Substitutions in an antibody Fv designed against a Thalassolituus thioesterase-like protein

Target, a fluoroacetyl-CoA-specific thioesterase-like domain-containing protein from Thalassolituus: MQIGDRYELEVDITAAYTAQGLCTTIEERFPEVLATAKMIALMELAASRLMTPLLAAGELSVGVHVNVTHIAPTPVGASVKVSAEYLGKPADFYEFEVRLEDAAGIAGAGTHGRAIVAEERLLQGAERRR

Starting Fv: VH: QVQLQESGPGLVAPSQSLSITCTVSGFSLTSYVVNWVRQPPGKGLEWLGMIYPKGFTFYNSALKSRLSISKDNSKSQVFLKMNSLHTDDTARYYCARLDRNEFAYWGQGTTVTVSS VL: DIVLTQSPASLSASVGETVTITCRASGNILSLLAWYQQKQGKSPQLLVYYADKLADGVPSRFSGSGSGTQYSLKINSLQPDDFGSYYCQHSAGTFTFGGGTKLEIK

The site comprised target strand residues Thr69, Gly77 and Ala78 and loop residues Ile71, Pro73, Pro75, Val76 and Asp102 through Ile106. The heavy chain covered Pro73 to Gly77 and the Asp102 loop, while the light chain met Thr69, Ile71 and Ile106. Numbering is sequential along each chain. All structures and binding changes described here were predicted computationally, not observed. Each candidate was compared with the parent sequence, the best design at that point.

Heavy-chain N101W was predicted to leave the hold on the target far looser. In CDR-H3, Asn101 had rested against target Gly105 and Ile106 and hydrogen-bonded to the backbones of Ala104 and Ile106. With tryptophan, no reliable complex emerged, suggesting that a bulky ring could not replace a small amide so close to the target main chain.

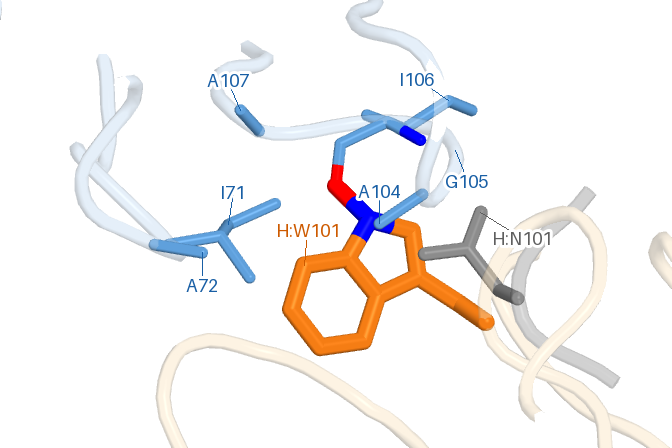
Heavy-chain N101W near target Ala104, Gly105 and Ile106, with the old side chain gray, the new one orange and target residues blue. Throughout, dashed lines are the polar contacts of just the one model drawn; the description keeps to bonds found in a majority of the models.

In the heavy-chain F56S candidate, the predicted interaction was strengthened. Phe56 in CDR-H2 had lain against target Pro75 and Val76. Serine kept only Pro75, but heavy-chain Tyr52 gained contact with target Ala78. Removing the ring may have let the loop settle more favorably. This candidate became the parent sequence.

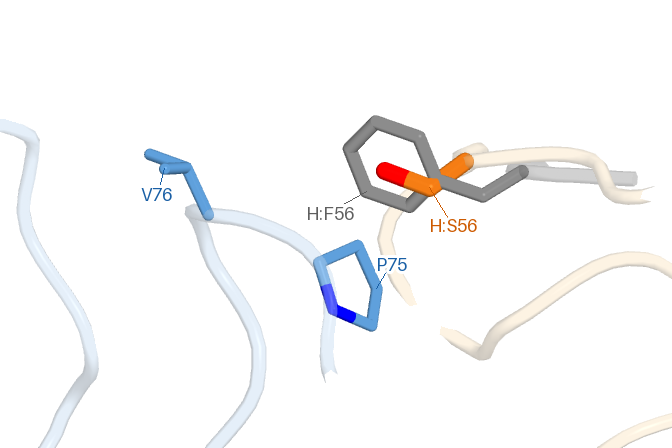
Heavy-chain F56S with target Pro75 and Val76.

Heavy-chain R100E greatly hurt predicted binding. Arg100 in CDR-H3 had only grazed target Ala104 and Gly105, yet the glutamate candidate could not be placed with confidence. Such light contact did not explain the loss; arginine may have supported the conformation of its own loop.

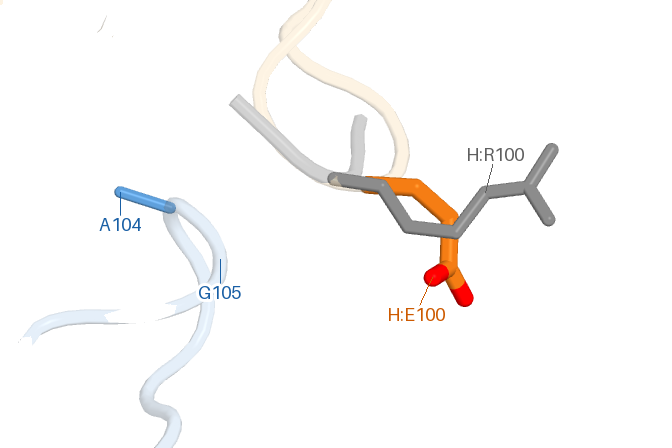
Heavy-chain R100E, overlaid on the parent complex, with target Ala104 and Gly105.

With heavy-chain Y52D, the complex was expected to form far less readily. Tyr52 in CDR-H2 had contacted target Pro75, Ala78 and Asp102 and hydrogen-bonded to Asp102. Aspartate gave no dependable binding arrangement, plausibly because it lacked the ring and reach of tyrosine and brought negative charge toward an acidic residue.

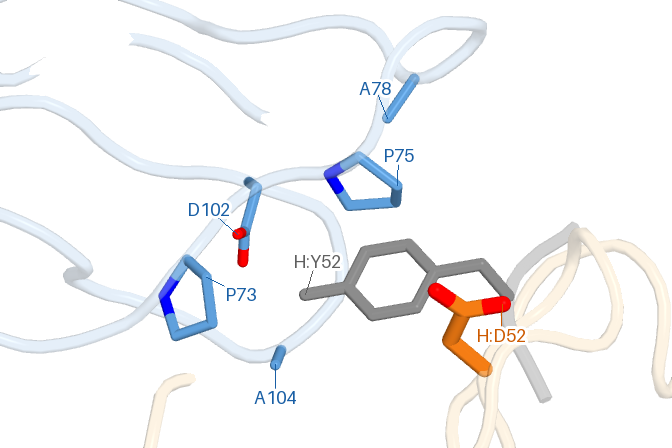
Heavy-chain Y52D with target Pro75, Ala78 and Asp102.

Heavy-chain P53T left the modelled hold much looser. Pro53 in CDR-H2 had sat against target Ala103, and with threonine the placement of the Fv became uncertain. Proline restricts the backbone, so it may have held neighboring Tyr52 in position as well as supplying a nonpolar contact.

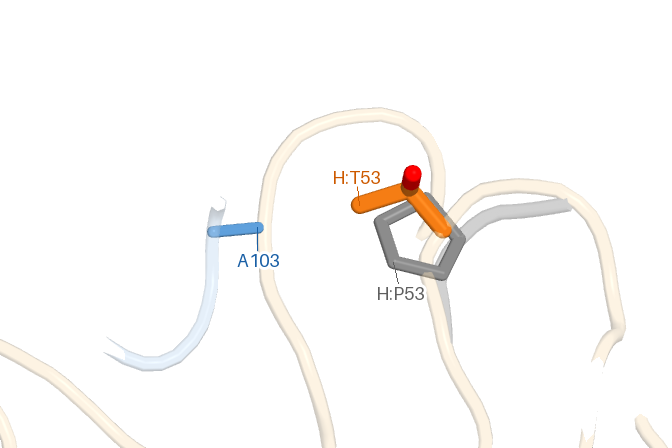
Heavy-chain P53T with target Ala103.

In the heavy-chain R100G candidate, the computed interaction was severely weakened. Arginine's marginal contact with target Ala104 and Gly105 again gave way to an unresolved binding arrangement. Glycine adds flexibility but no negative charge, so the result pointed to something arginine supplied, perhaps loop support, beyond simply not being acidic.

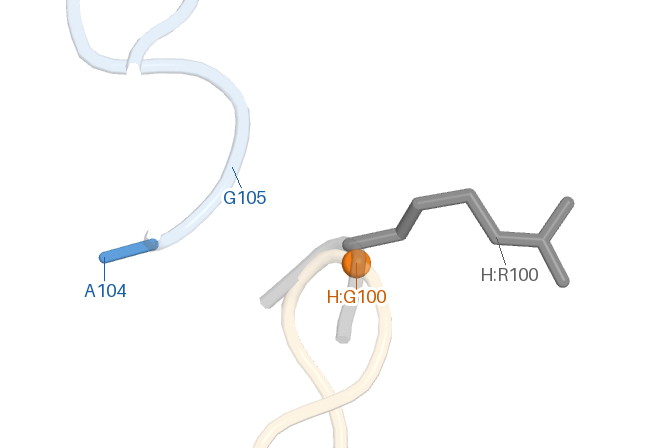
Heavy-chain R100G with target Ala104 and Gly105.

Light-chain A92F helped predicted binding. Ala92 in CDR-L3 had touched only target Ile71, whereas phenylalanine also reached Thr69. The broad ring probably covered more of the nonpolar surface offered by the isoleucine and the threonine methyl group. The substitution joined heavy-chain F56S in the parent sequence.

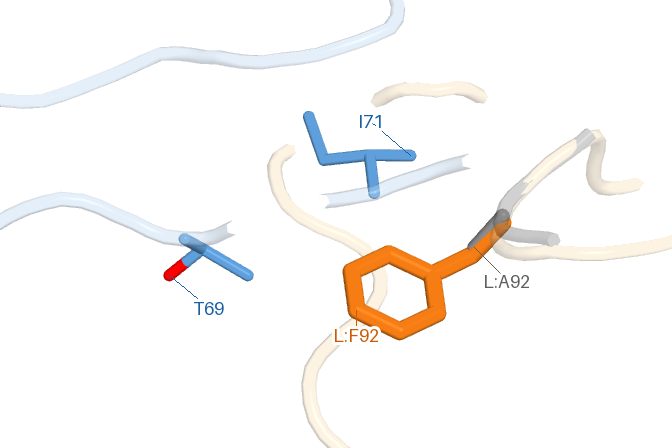
Light-chain A92F with target Thr69 and Ile71.

With heavy-chain N101I, the complex was predicted to form much less readily. No credible interface replaced the contacts of Asn101 with target Ala104, Gly105 and Ile106. Isoleucine is far smaller than tryptophan but has no polar side-chain group, suggesting that bulk was not the only problem at this position.

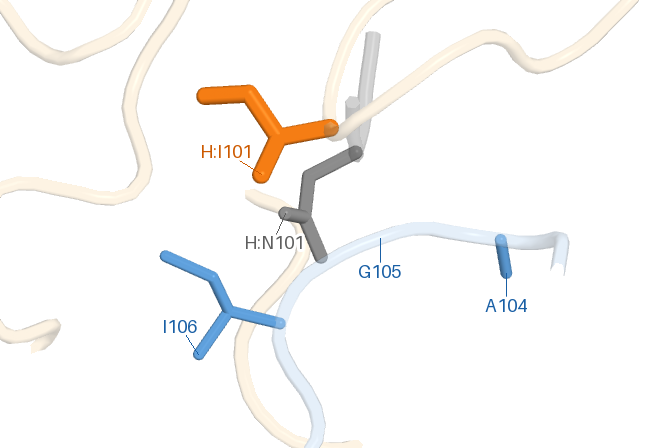
Heavy-chain N101I, overlaid on the parent complex, with target Ala104, Gly105 and Ile106.

Light-chain F92L loosened the predicted hold. Leucine retained target Ile71 but lost Thr69. Light-chain Leu30 also lost contact with Ile71, and light-chain Leu32 with target Ile106. Since neither alanine nor leucine reached Thr69, the advantage of phenylalanine appeared to lie in its size and shape more than in hydrophobicity alone.

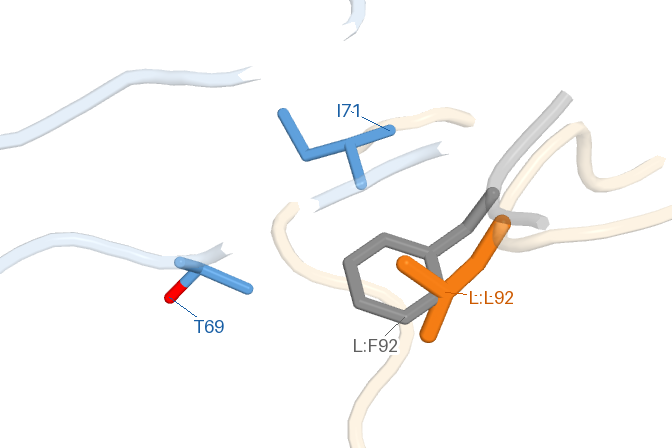
Light-chain F92L with target Thr69 and Ile71.

In the heavy-chain Y52V candidate, the modelled interaction was greatly weakened, and no trustworthy complex was obtained. Valine is uncharged, so repulsion could not account for both replacements of Tyr52. Both removed the ring that met target Pro75 and Ala78 and the hydroxyl suited to bonding with Asp102, a likelier shared cause.

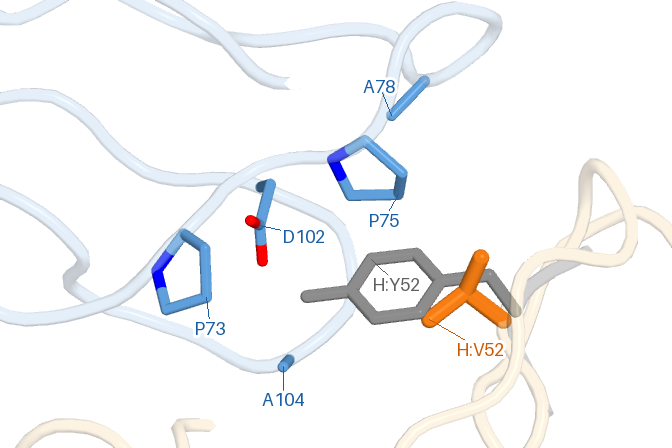
Heavy-chain Y52V, overlaid on the parent complex, with target Pro75, Ala78 and Asp102.

Heavy-chain S31L made no appreciable difference to predicted binding. In CDR-H1, both serine and leucine merely brushed target Ala103, so the added nonpolar surface apparently found little to cover. Light-chain Leu32 lost its contact with target Ile106 without evident cost. The parent sequence was retained.

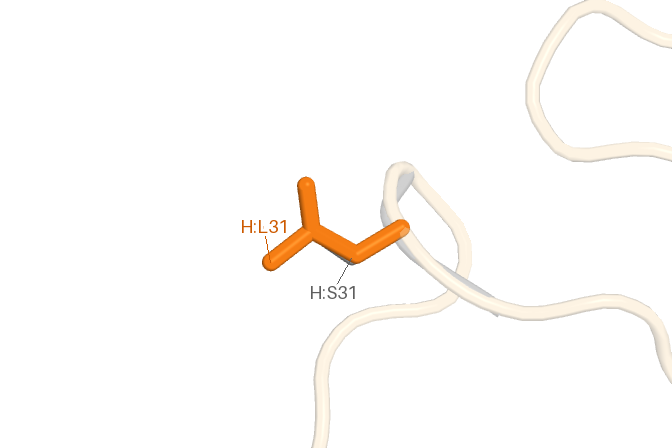
Heavy-chain S31L, with no target residue close enough to be drawn.

With heavy-chain E102S, the complex was expected to form more readily. Neither residue at this CDR-H3 position contacted the target consistently, and heavy-chain Asn101 stopped packing against target Ile106 while keeping its hydrogen bonds. The contacts therefore did not explain the gain. Removing negative charge may have eased repulsion from target Asp102 or altered the shape of CDR-H3. The substitution was carried into the parent sequence.

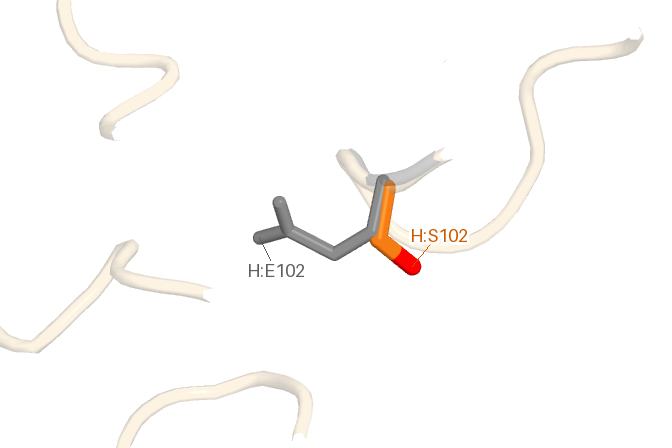
Heavy-chain E102S, with no target residue close enough to be drawn.

Heavy-chain N101Q left the computed hold far looser. Asn101 had still touched target Gly105 and bonded to the backbones of Ala104 and Ile106, but the glutamine candidate yielded no convincing complex. Glutamine keeps the amide and adds just one methylene. Together with tryptophan and isoleucine, this suggested that the site required both the polarity and the short length of asparagine.

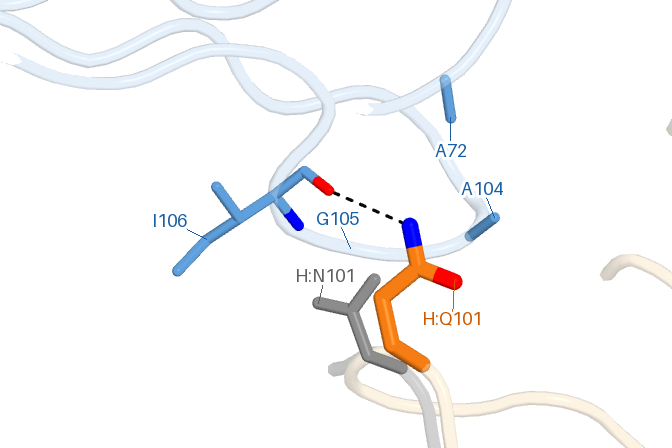
Heavy-chain N101Q with target Ala104, Gly105 and Ile106.

In the heavy-chain S31P candidate, the predicted interaction was essentially preserved. Proline, like serine and leucine, only skimmed target Ala103. Tolerance of such different residues was consistent with a position at the rim of the interface. Serine was kept.

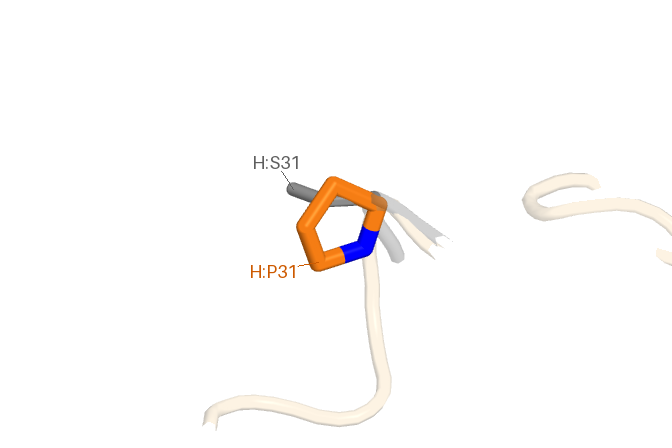
Heavy-chain S31P, with no target residue close enough to be drawn.

Heavy-chain L98V had little effect on modelled binding. Valine preserved the contact that leucine had made from CDR-H3 to target Ala104, and heavy-chain Asn101 regained its packing against target Ile106. Either aliphatic side chain seemed sufficient to meet the small alanine. The parent sequence kept leucine.

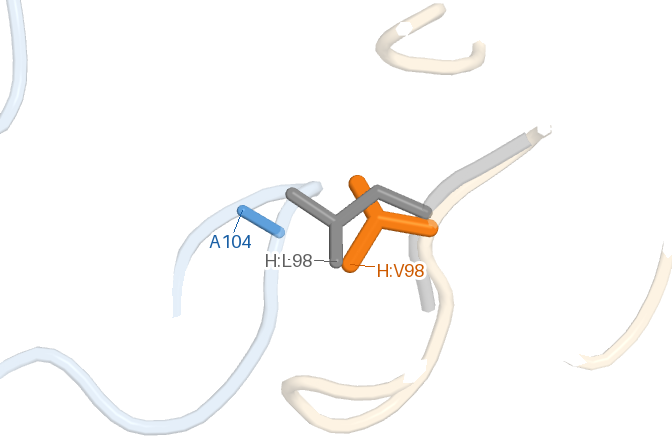
Heavy-chain L98V with target Ala104.

With heavy-chain R100W, the complex was predicted to form less readily. By this stage, the backbone of Arg100 hydrogen-bonded to that of target Ala104. Tryptophan lost this bond and only grazed Ala104 and Gly105. Heavy-chain Asn101 regained packing against target Ile106, while light-chain Leu32 lost it. The penalty was milder than those of glutamate and glycine on an earlier parent, so a large side chain may have supplied part of arginine's presumed loop support.

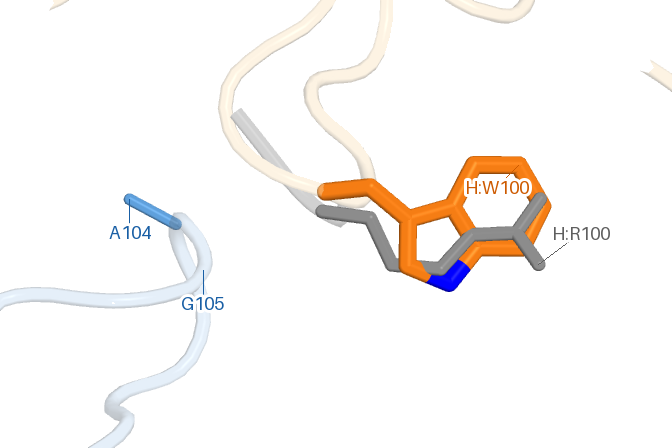
Heavy-chain R100W with target Ala104 and Gly105.

The best design overall carried heavy-chain F56S/E102S and light-chain A92F. It was predicted to bind far better than the starting Fv, and its interface was modelled with confidence.

Final Fv: VH: QVQLQESGPGLVAPSQSLSITCTVSGFSLTSYVVNWVRQPPGKGLEWLGMIYPKGSTFYNSALKSRLSISKDNSKSQVFLKMNSLHTDDTARYYCARLDRNSFAYWGQGTTVTVSS VL: DIVLTQSPASLSASVGETVTITCRASGNILSLLAWYQQKQGKSPQLLVYYADKLADGVPSRFSGSGSGTQYSLKINSLQPDDFGSYYCQHSFGTFTFGGGTKLEIK

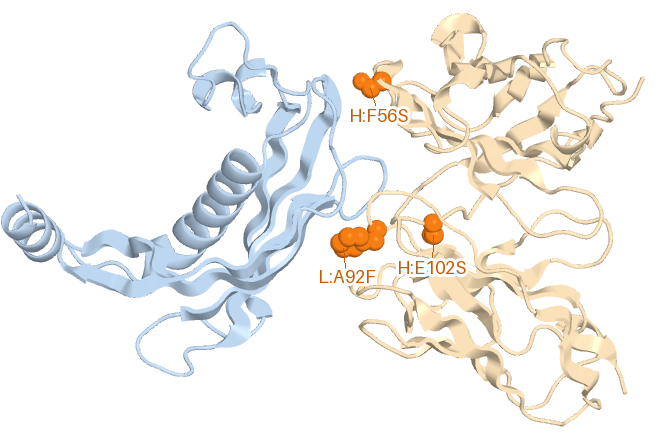
The final complex, with the target pale blue, the Fv pale orange and the side chains that differ from the start as orange spheres.

Overall, the predictions favored a binder closely fitted to the target loop from Asp102 to Ile106. The heavy chain needed the short amide of Asn101 against the loop backbone, arginine beside it at 100, the ring and hydroxyl of Tyr52 across target Pro75, Ala78 and Asp102, and rigid Pro53 against Ala103. Every replacement tried at these positions weakened predicted binding, even the conservative N101Q, marking them as the ones to leave alone.

Around that core, the predictions favored an aromatic ring at light-chain 92, spanning target Thr69 and Ile71, over a smaller aliphatic side chain. They also favored small, neutral serine over a bulky ring at heavy-chain 56 and over an acidic side chain at heavy-chain 102. Heavy-chain 98 accepted leucine or valine, and heavy-chain 31 tolerated each residue tried without predicted benefit.